A tyrosine lies on a strand of small ribosomal subunit protein bS16 from Francisella philomiragia subsp. philomiragia, among hydrophobic side chains, arginines and lysines. This surface was the target for a 93-residue minibinder. All structures, and all verdicts on whether a change helped, hurt or preserved binding, were computed rather than measured.

Target sequence: MVVIRMARGGAKKRPFYRIVVADKRSPRDGRFIEKLGFFNPLAKGGEERLKLDVAKAEAWLAKGAQPSDRVASLIKEAKKVA

Starting binder: HSEEEEELERRRRMRIRIAQDAIQDPAFIRRVIQRAREFAQGGPITEDIIFAAGDQLIDELIDQEMGPEPEDPEAQDPIFAIIDKLVAKIRAQ

The predicted pose of the binder on its target:
Amino acid sequence: MVVIRMARGGAKKRPFYRIVVADKRSPRDGRFIEKLGFFNPLAKGGEERLKLDVAKAEAWLAKGAQPSDRVASLIKEAKKVA
Amino acid sequence: HSEEEEELERRRRMRIRIAQDAIQDPAFIRRVIQRAREFAQGGPITEDIIFAAGDQLIDELIDQEMGPEPEDPEAQDPIFAIIDKLVAKIRAQ
């Protein structure tokens, strides 16, 4: 089963999240199939808060990939701005 | 046997319980708000900043309660959902 979820990235004291496609049965080492973008909740100034390849995300959804609730919201948000 | 799978599932349930209990604890909620102020560095405290503060502190609490654990991607989505409930609770005040 293929999922689209957030994975923690960046420095531990500055939360930052990658948006990735992964196999749900993946080992606990955090391997993923493809990176779709990121969500930076602490973005300031000219930093991008949300960068998401909507076309790739939609293609994975069409193949039956299951997004987490938060990823589903971020995809919807990214489509509004696109 | 599935002893490893049962232990993994038990650890997932423990992480979820720790997060659920934490967002009900007023002392923990005060810590999240204080951390959010630190992240904001004088700017507005947004829902995004509260989310980041909650995630960091819950991760710290899980490490403290359970010790260092390998990452468990299946456990992260339920915890993010719990953090979203925390964010909503703080915003409602």

In the starting design, the first reference, binder Phe51, Asp55 and Phe80 surrounded that tyrosine, Tyr17. Each round modified the reference, and replacements were kept only when they produced a new one.

Round one tried Leu8Arg/Gln56Ser. Leu8 had grazed target Arg28, while Gln56 hydrogen-bonded to the backbone of target Lys12 and Lys13. Predicted binding was about the same. Ser56 lost those bonds and the new arginine sat near a like charge, apparently at little net cost.

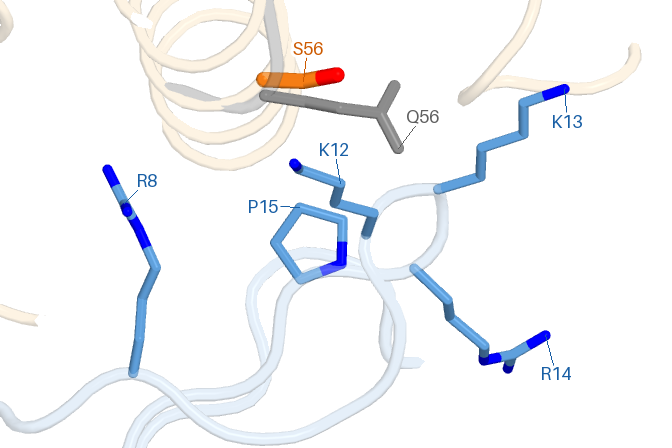
Gln56Ser, with the old side chain gray, the new one orange, and target residues including Lys12 and Lys13 blue. The close-ups each come from a single predicted structure, whose polar contacts are dashed; the discussion ignores those that don't recur across predictions.

Asp55Tyr/Glu71Pro came next. Asp55, on the third helix, had formed a salt bridge with target Arg8 and a hydrogen bond with Tyr17; loop residue Glu71 brushed target Arg28. The modelled interaction got far weaker. Tyr55 still packed against the aspartate's partners but made neither polar bond, a likely cause.

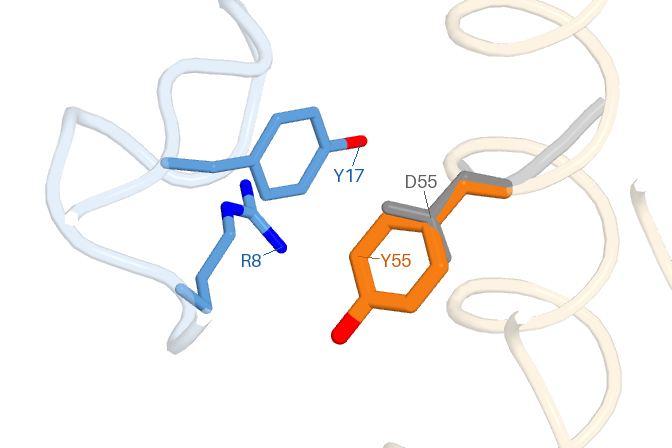
Asp55Tyr beside target Arg8 and Tyr17.

Round three combined Phe39Leu/Asp48Val/Ala52Val/Asp55Asn. Binder Phe39 and Ala52 had rested on target Pro15 and Leu42, while Asp48 and Asp55 paired with target Arg49 and Arg8. This was predicted to impair binding severely. No reliable bound arrangement emerged, so blame could not be assigned, though removing two acids from a basic site plausibly contributed.

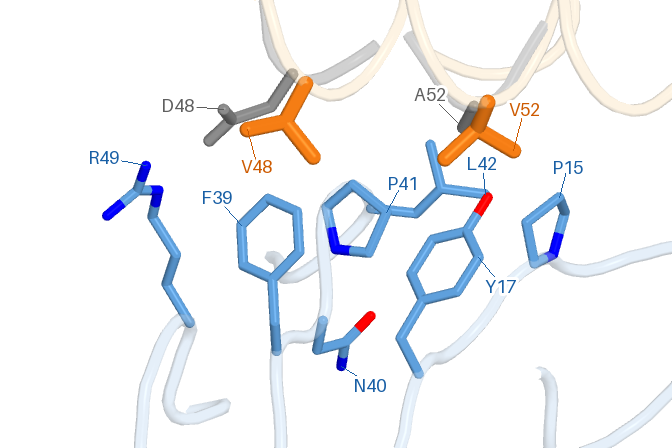
Asp48Val/Ala52Val overlaid on the earlier pose, near target Pro41, Leu42 and Arg49.

Phe80Tyr/Asp84Glu altered the fourth helix, where Phe80 lay against target Met6 and Tyr17, and Asp84 paired with target Arg70. The variant was expected to be a weaker binder. Those contacts survived and others appeared, leaving the decline unexplained.

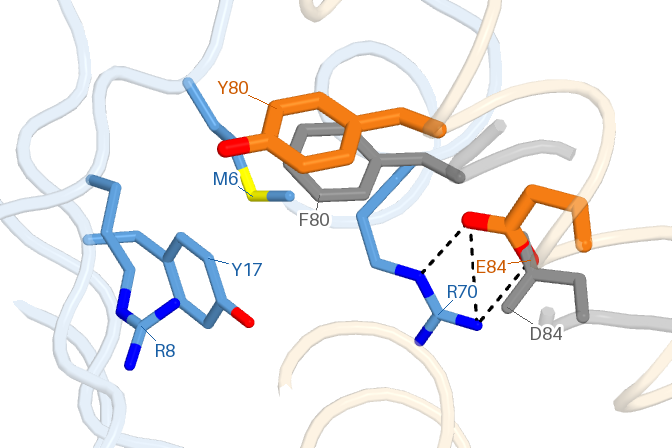
Phe80Tyr/Asp84Glu with target Met6, Tyr17 and Arg70.

Round five brought Gln41Met/Asp72Val/Glu74Arg/Asp77Thr. Loop residue Gln41 had hydrogen-bonded to target Lys44, and the three acids skimmed target Arg28, Lys24 and Arg5, respectively. The set was expected to reduce affinity sharply. The binder could not be placed with confidence, perhaps because it had shed so much negative charge.

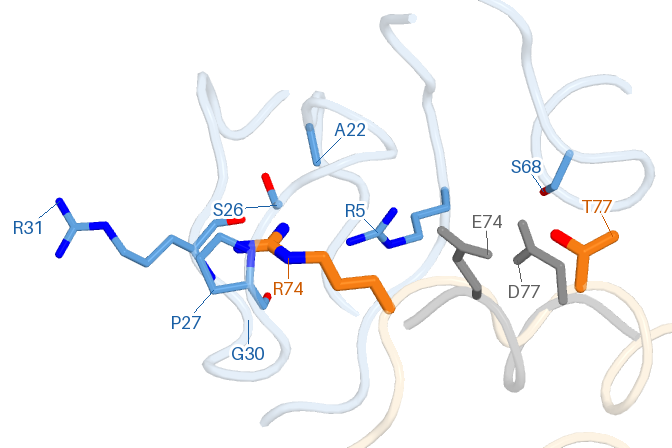
Glu74Arg/Asp77Thr overlaid on the earlier pose, near target Arg5, Pro27 and Ser68.

Met14Glu/Ile49Thr/Asp59Trp/Gln76Met followed. Met14 had no lasting partner, Ile49 leaned on target Leu42, and Asp59 and Gln76 lightly touched target Arg8. The modelled interaction held roughly steady. Thr49 eased off Leu42, Trp59 found no stable contact and binder Asp63 lost its salt bridge; Met76's packing against target Arg8 may have compensated.

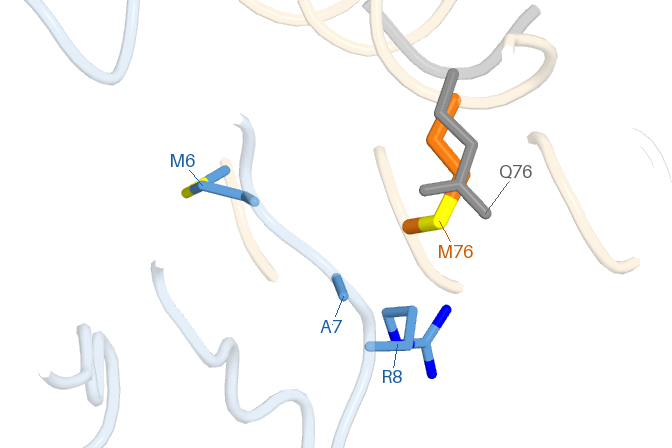
Gln76Met beside target Met6, Ala7 and Arg8.

Round seven tried Asp63Glu/Pro78Ala. Asp63, on the third helix, had formed a salt bridge with target Lys12, and Pro78 had no regular target contact. The pair was predicted to improve binding and entered the reference. Glu63 kept the bridge and Ala78 stayed uninvolved. Longer reach or a fourth helix relieved of a proline might have helped, but the contacts did not say.

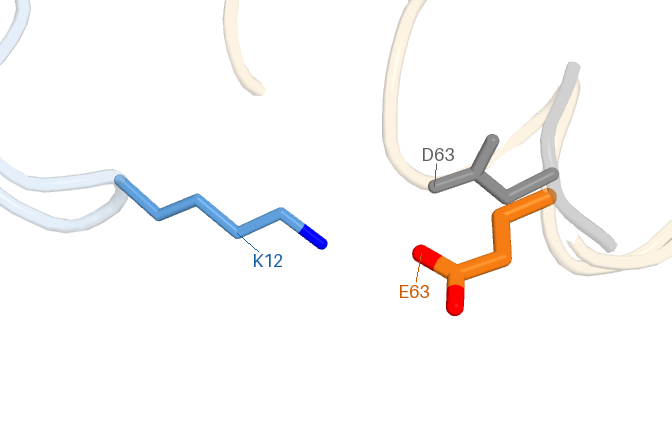
Asp63Glu facing target Lys12.

In Phe51Trp/Asp55Trp, Phe51 had nestled against target Met6, Tyr17 and Arg70, and Asp55 had bonded to target Arg8 and Tyr17. A much weaker binder was expected. Trp51 kept the same neighbours, whereas Trp55 offered only packing and binder Phe80 lost Tyr17. Crowding and the missing carboxylate were both plausible causes.

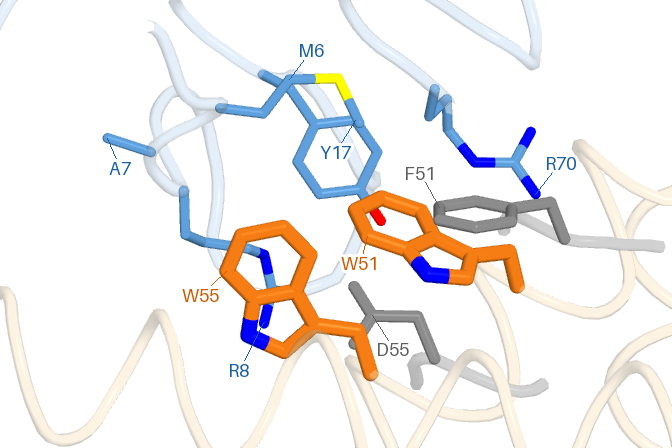
Phe51Trp/Asp55Trp among target Met6, Arg8, Tyr17 and Arg70.

Round nine introduced Glu71His/Asp77Tyr. In this reference Glu71 had no steady partner, and Asp77 formed a salt bridge with target Arg5. The modelled interaction got weaker. Tyr77 retained only packing, but binder Glu74 took over the bridge, so its loss was at best a partial explanation.

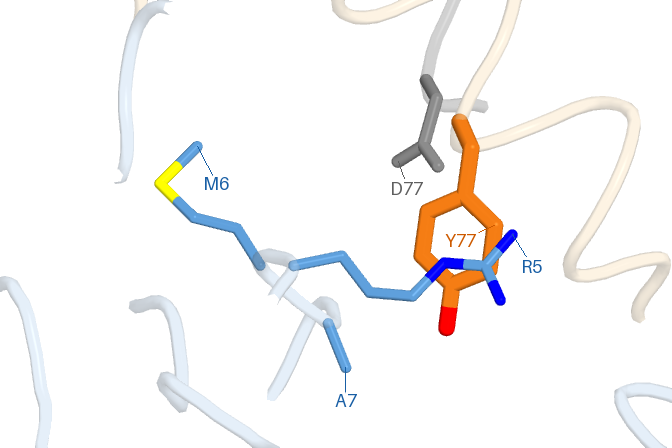
Asp77Tyr near target Arg5, Met6 and Ala7.

Phe39Leu/Pro73Ala changed a second-helix ring lying on target Pro15 and Leu42, and a proline against target Arg5. Expected affinity hardly moved. Leu39 made only glancing contacts and Ala73 still met Arg5, suggesting that neither ring was essential.

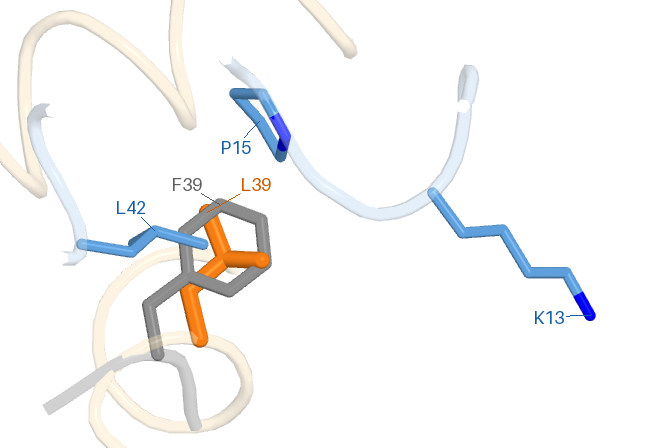
Phe39Leu near target Lys13, Pro15 and Leu42.

Round eleven made a single replacement, Asp55Glu, at the acid bonded to target Arg8 and Tyr17. It was expected to enhance affinity, and the variant became the reference. Glu55 preserved both polar bonds and added packing against that arginine. The extra methylene probably improved the fit without sacrificing charge.

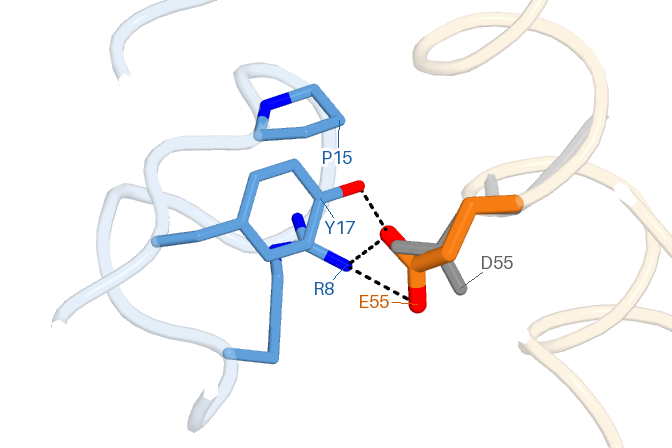
Asp55Glu with target Arg8, Pro15 and Tyr17.

Next was Glu55Val/Glu60Asn/Pro73Tyr/Asp77Trp. Glu55 had held target Arg8 and Tyr17, Glu60 grazed target Lys13, and Pro73 and Asp77 lay by target Arg5. The modelled interaction became much weaker. Tyr73 and Trp77 gained packing, including on target Phe32 and Val3, but this apparently could not offset the polar bonds lost at binder positions 55 and 63.

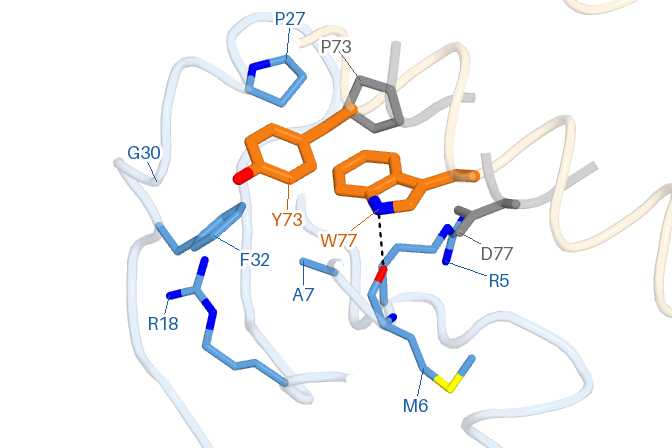
Pro73Tyr/Asp77Trp near target Arg5, Pro27 and Phe32.

Round thirteen, Ile49Val, shortened a side chain that by then only skimmed target Pro41 and Leu42. Binding was predicted to stay much as it was. Val49 made the same light contacts, as would suit a peripheral position.

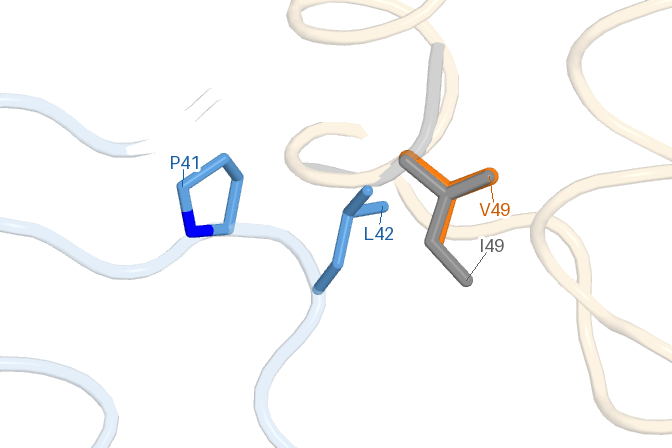
Ile49Val beside target Pro41 and Leu42.

Glu55Tyr then changed only the partner of target Arg8 and Tyr17. It was predicted to impair binding greatly. The ring packed against both, with no salt bridge or hydrogen bond to either. With no accompanying replacement, this was the clearest sign that packing could not substitute for the carboxylate.

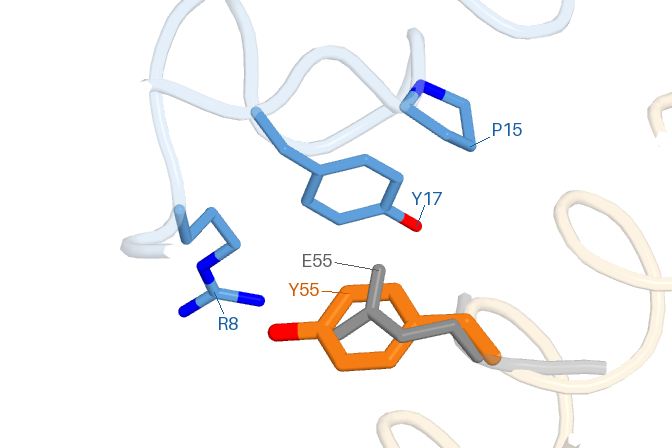
Glu55Tyr with target Arg8, Pro15 and Tyr17.

Round fifteen combined His1Pro/Leu8Arg/Phe39Tyr/Asp77Val. His1 and Leu8 had no stable contacts, binder Phe39 rested on target Pro15 and Leu42, and Asp77 brushed target Arg5 and Met6. The modelled interaction got stronger, and all four joined the reference. Tyr39 kept Leu42 and hydrogen-bonded to the backbone of target Lys13, Val77 packed against Arg5, and binder Arg8 lay against target Arg28 despite their like charges. Pro1 remained uninvolved. The added hydroxyl and packing may both have helped, but neither was isolated.

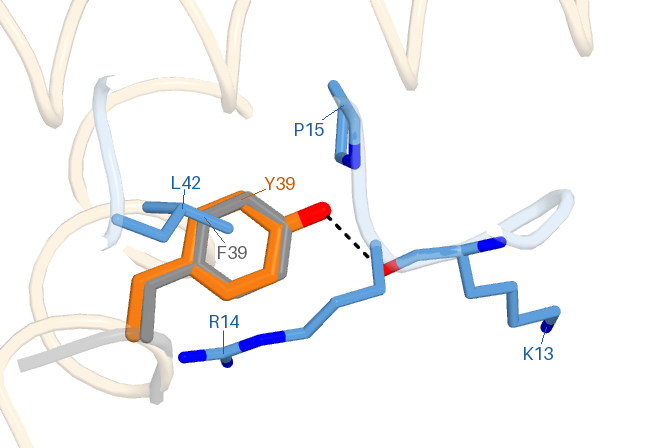
Phe39Tyr near target Lys13, Pro15 and Leu42.

Glu55Met/Gln56Ser replaced the acid engaging target Arg8 and Tyr17 and a glutamine lying against target Lys13 and Pro15. This was expected to reduce affinity substantially. Met55 scarcely reached Tyr17, while Ser56 kept Pro15. Since serine had been tolerated in round one, the missing acid was the likelier cause.

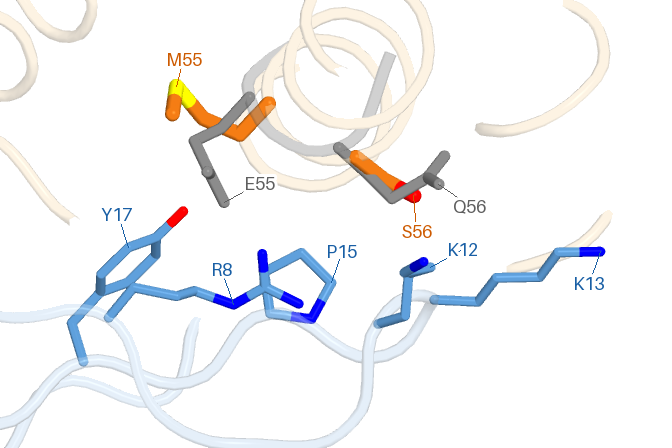
Glu55Met/Gln56Ser among target Arg8, Lys13, Pro15 and Tyr17.

Round seventeen tried Arg8Phe on the first helix, where the binder's arginine met target Arg28. Predicted affinity was essentially unchanged. Phe8 kept the packing without the like charge, implying that any repulsion there had mattered little.

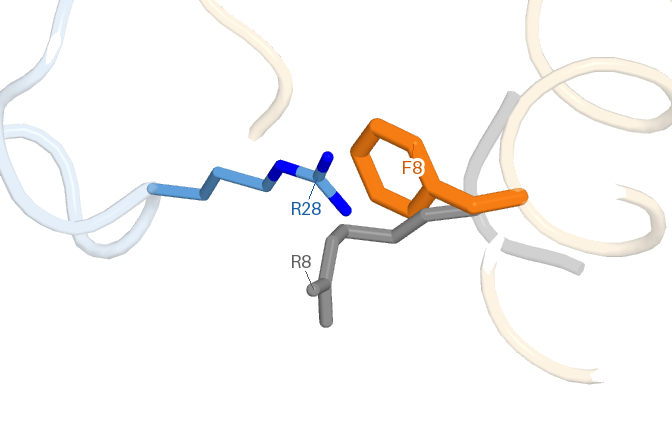
Binder Arg8Phe beside target Arg28.

In Asp48Gln/Ala52Leu, Asp48 had paired with target Arg49 and touched target Phe39 and Pro41, while Ala52 sat against target Pro15, Pro41 and Leu42. The variant was expected to be a far weaker binder. The pose shifted: Gln48 hydrogen-bonded to target Arg70 and Ser73, and Tyr39 lost its contacts, although Leu52 kept the alanine's neighbours. The lost salt bridge, the added bulk or both may have displaced the binder.

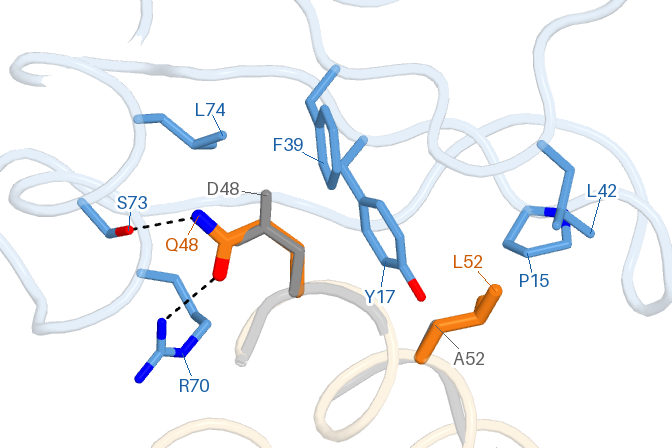
Asp48Gln/Ala52Leu, with the old binder overlaid on the new pose, near target Pro15, Phe39, Arg70 and Ser73.

The best design overall came from round fifteen and was predicted to bind far better than the start. It carried His1Pro/Leu8Arg/Phe39Tyr/Asp55Glu/Asp63Glu/Asp77Val/Pro78Ala.

Final binder: PSEEEEERERRRRMRIRIAQDAIQDPAFIRRVIQRAREYAQGGPITEDIIFAAGEQLIDELIEQEMGPEPEDPEAQVAIFAIIDKLVAKIRAQ

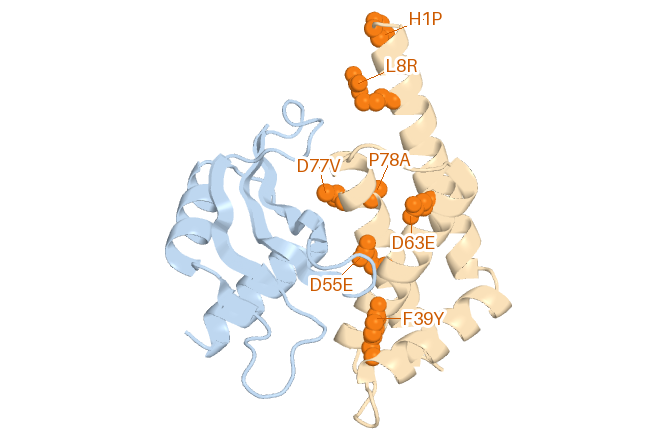
The final complex, with the target pale blue, the binder pale orange and side chains that differ from the start as orange spheres.

The predictions favored, above all, an acid at binder position 55 to engage target Arg8 and Tyr17, with glutamate ahead of aspartate. Around it, the best design set acids at 48, 59, 60, 63 and 84 against the target's arginines and lysines, Phe51 and Phe80 against target Met6 and Tyr17, and a small Ala52 against target Pro15, Pro41 and Leu42. Binder Tyr39, Glu63 and Val77 were favored only within combinations, while positions 8, 49 and 56 tolerated some change. The predictions argued against trading the acid at 55 for aromatic or hydrophobic packing and, less directly, against stripping several acids at once or neutralizing 48 while enlarging 52.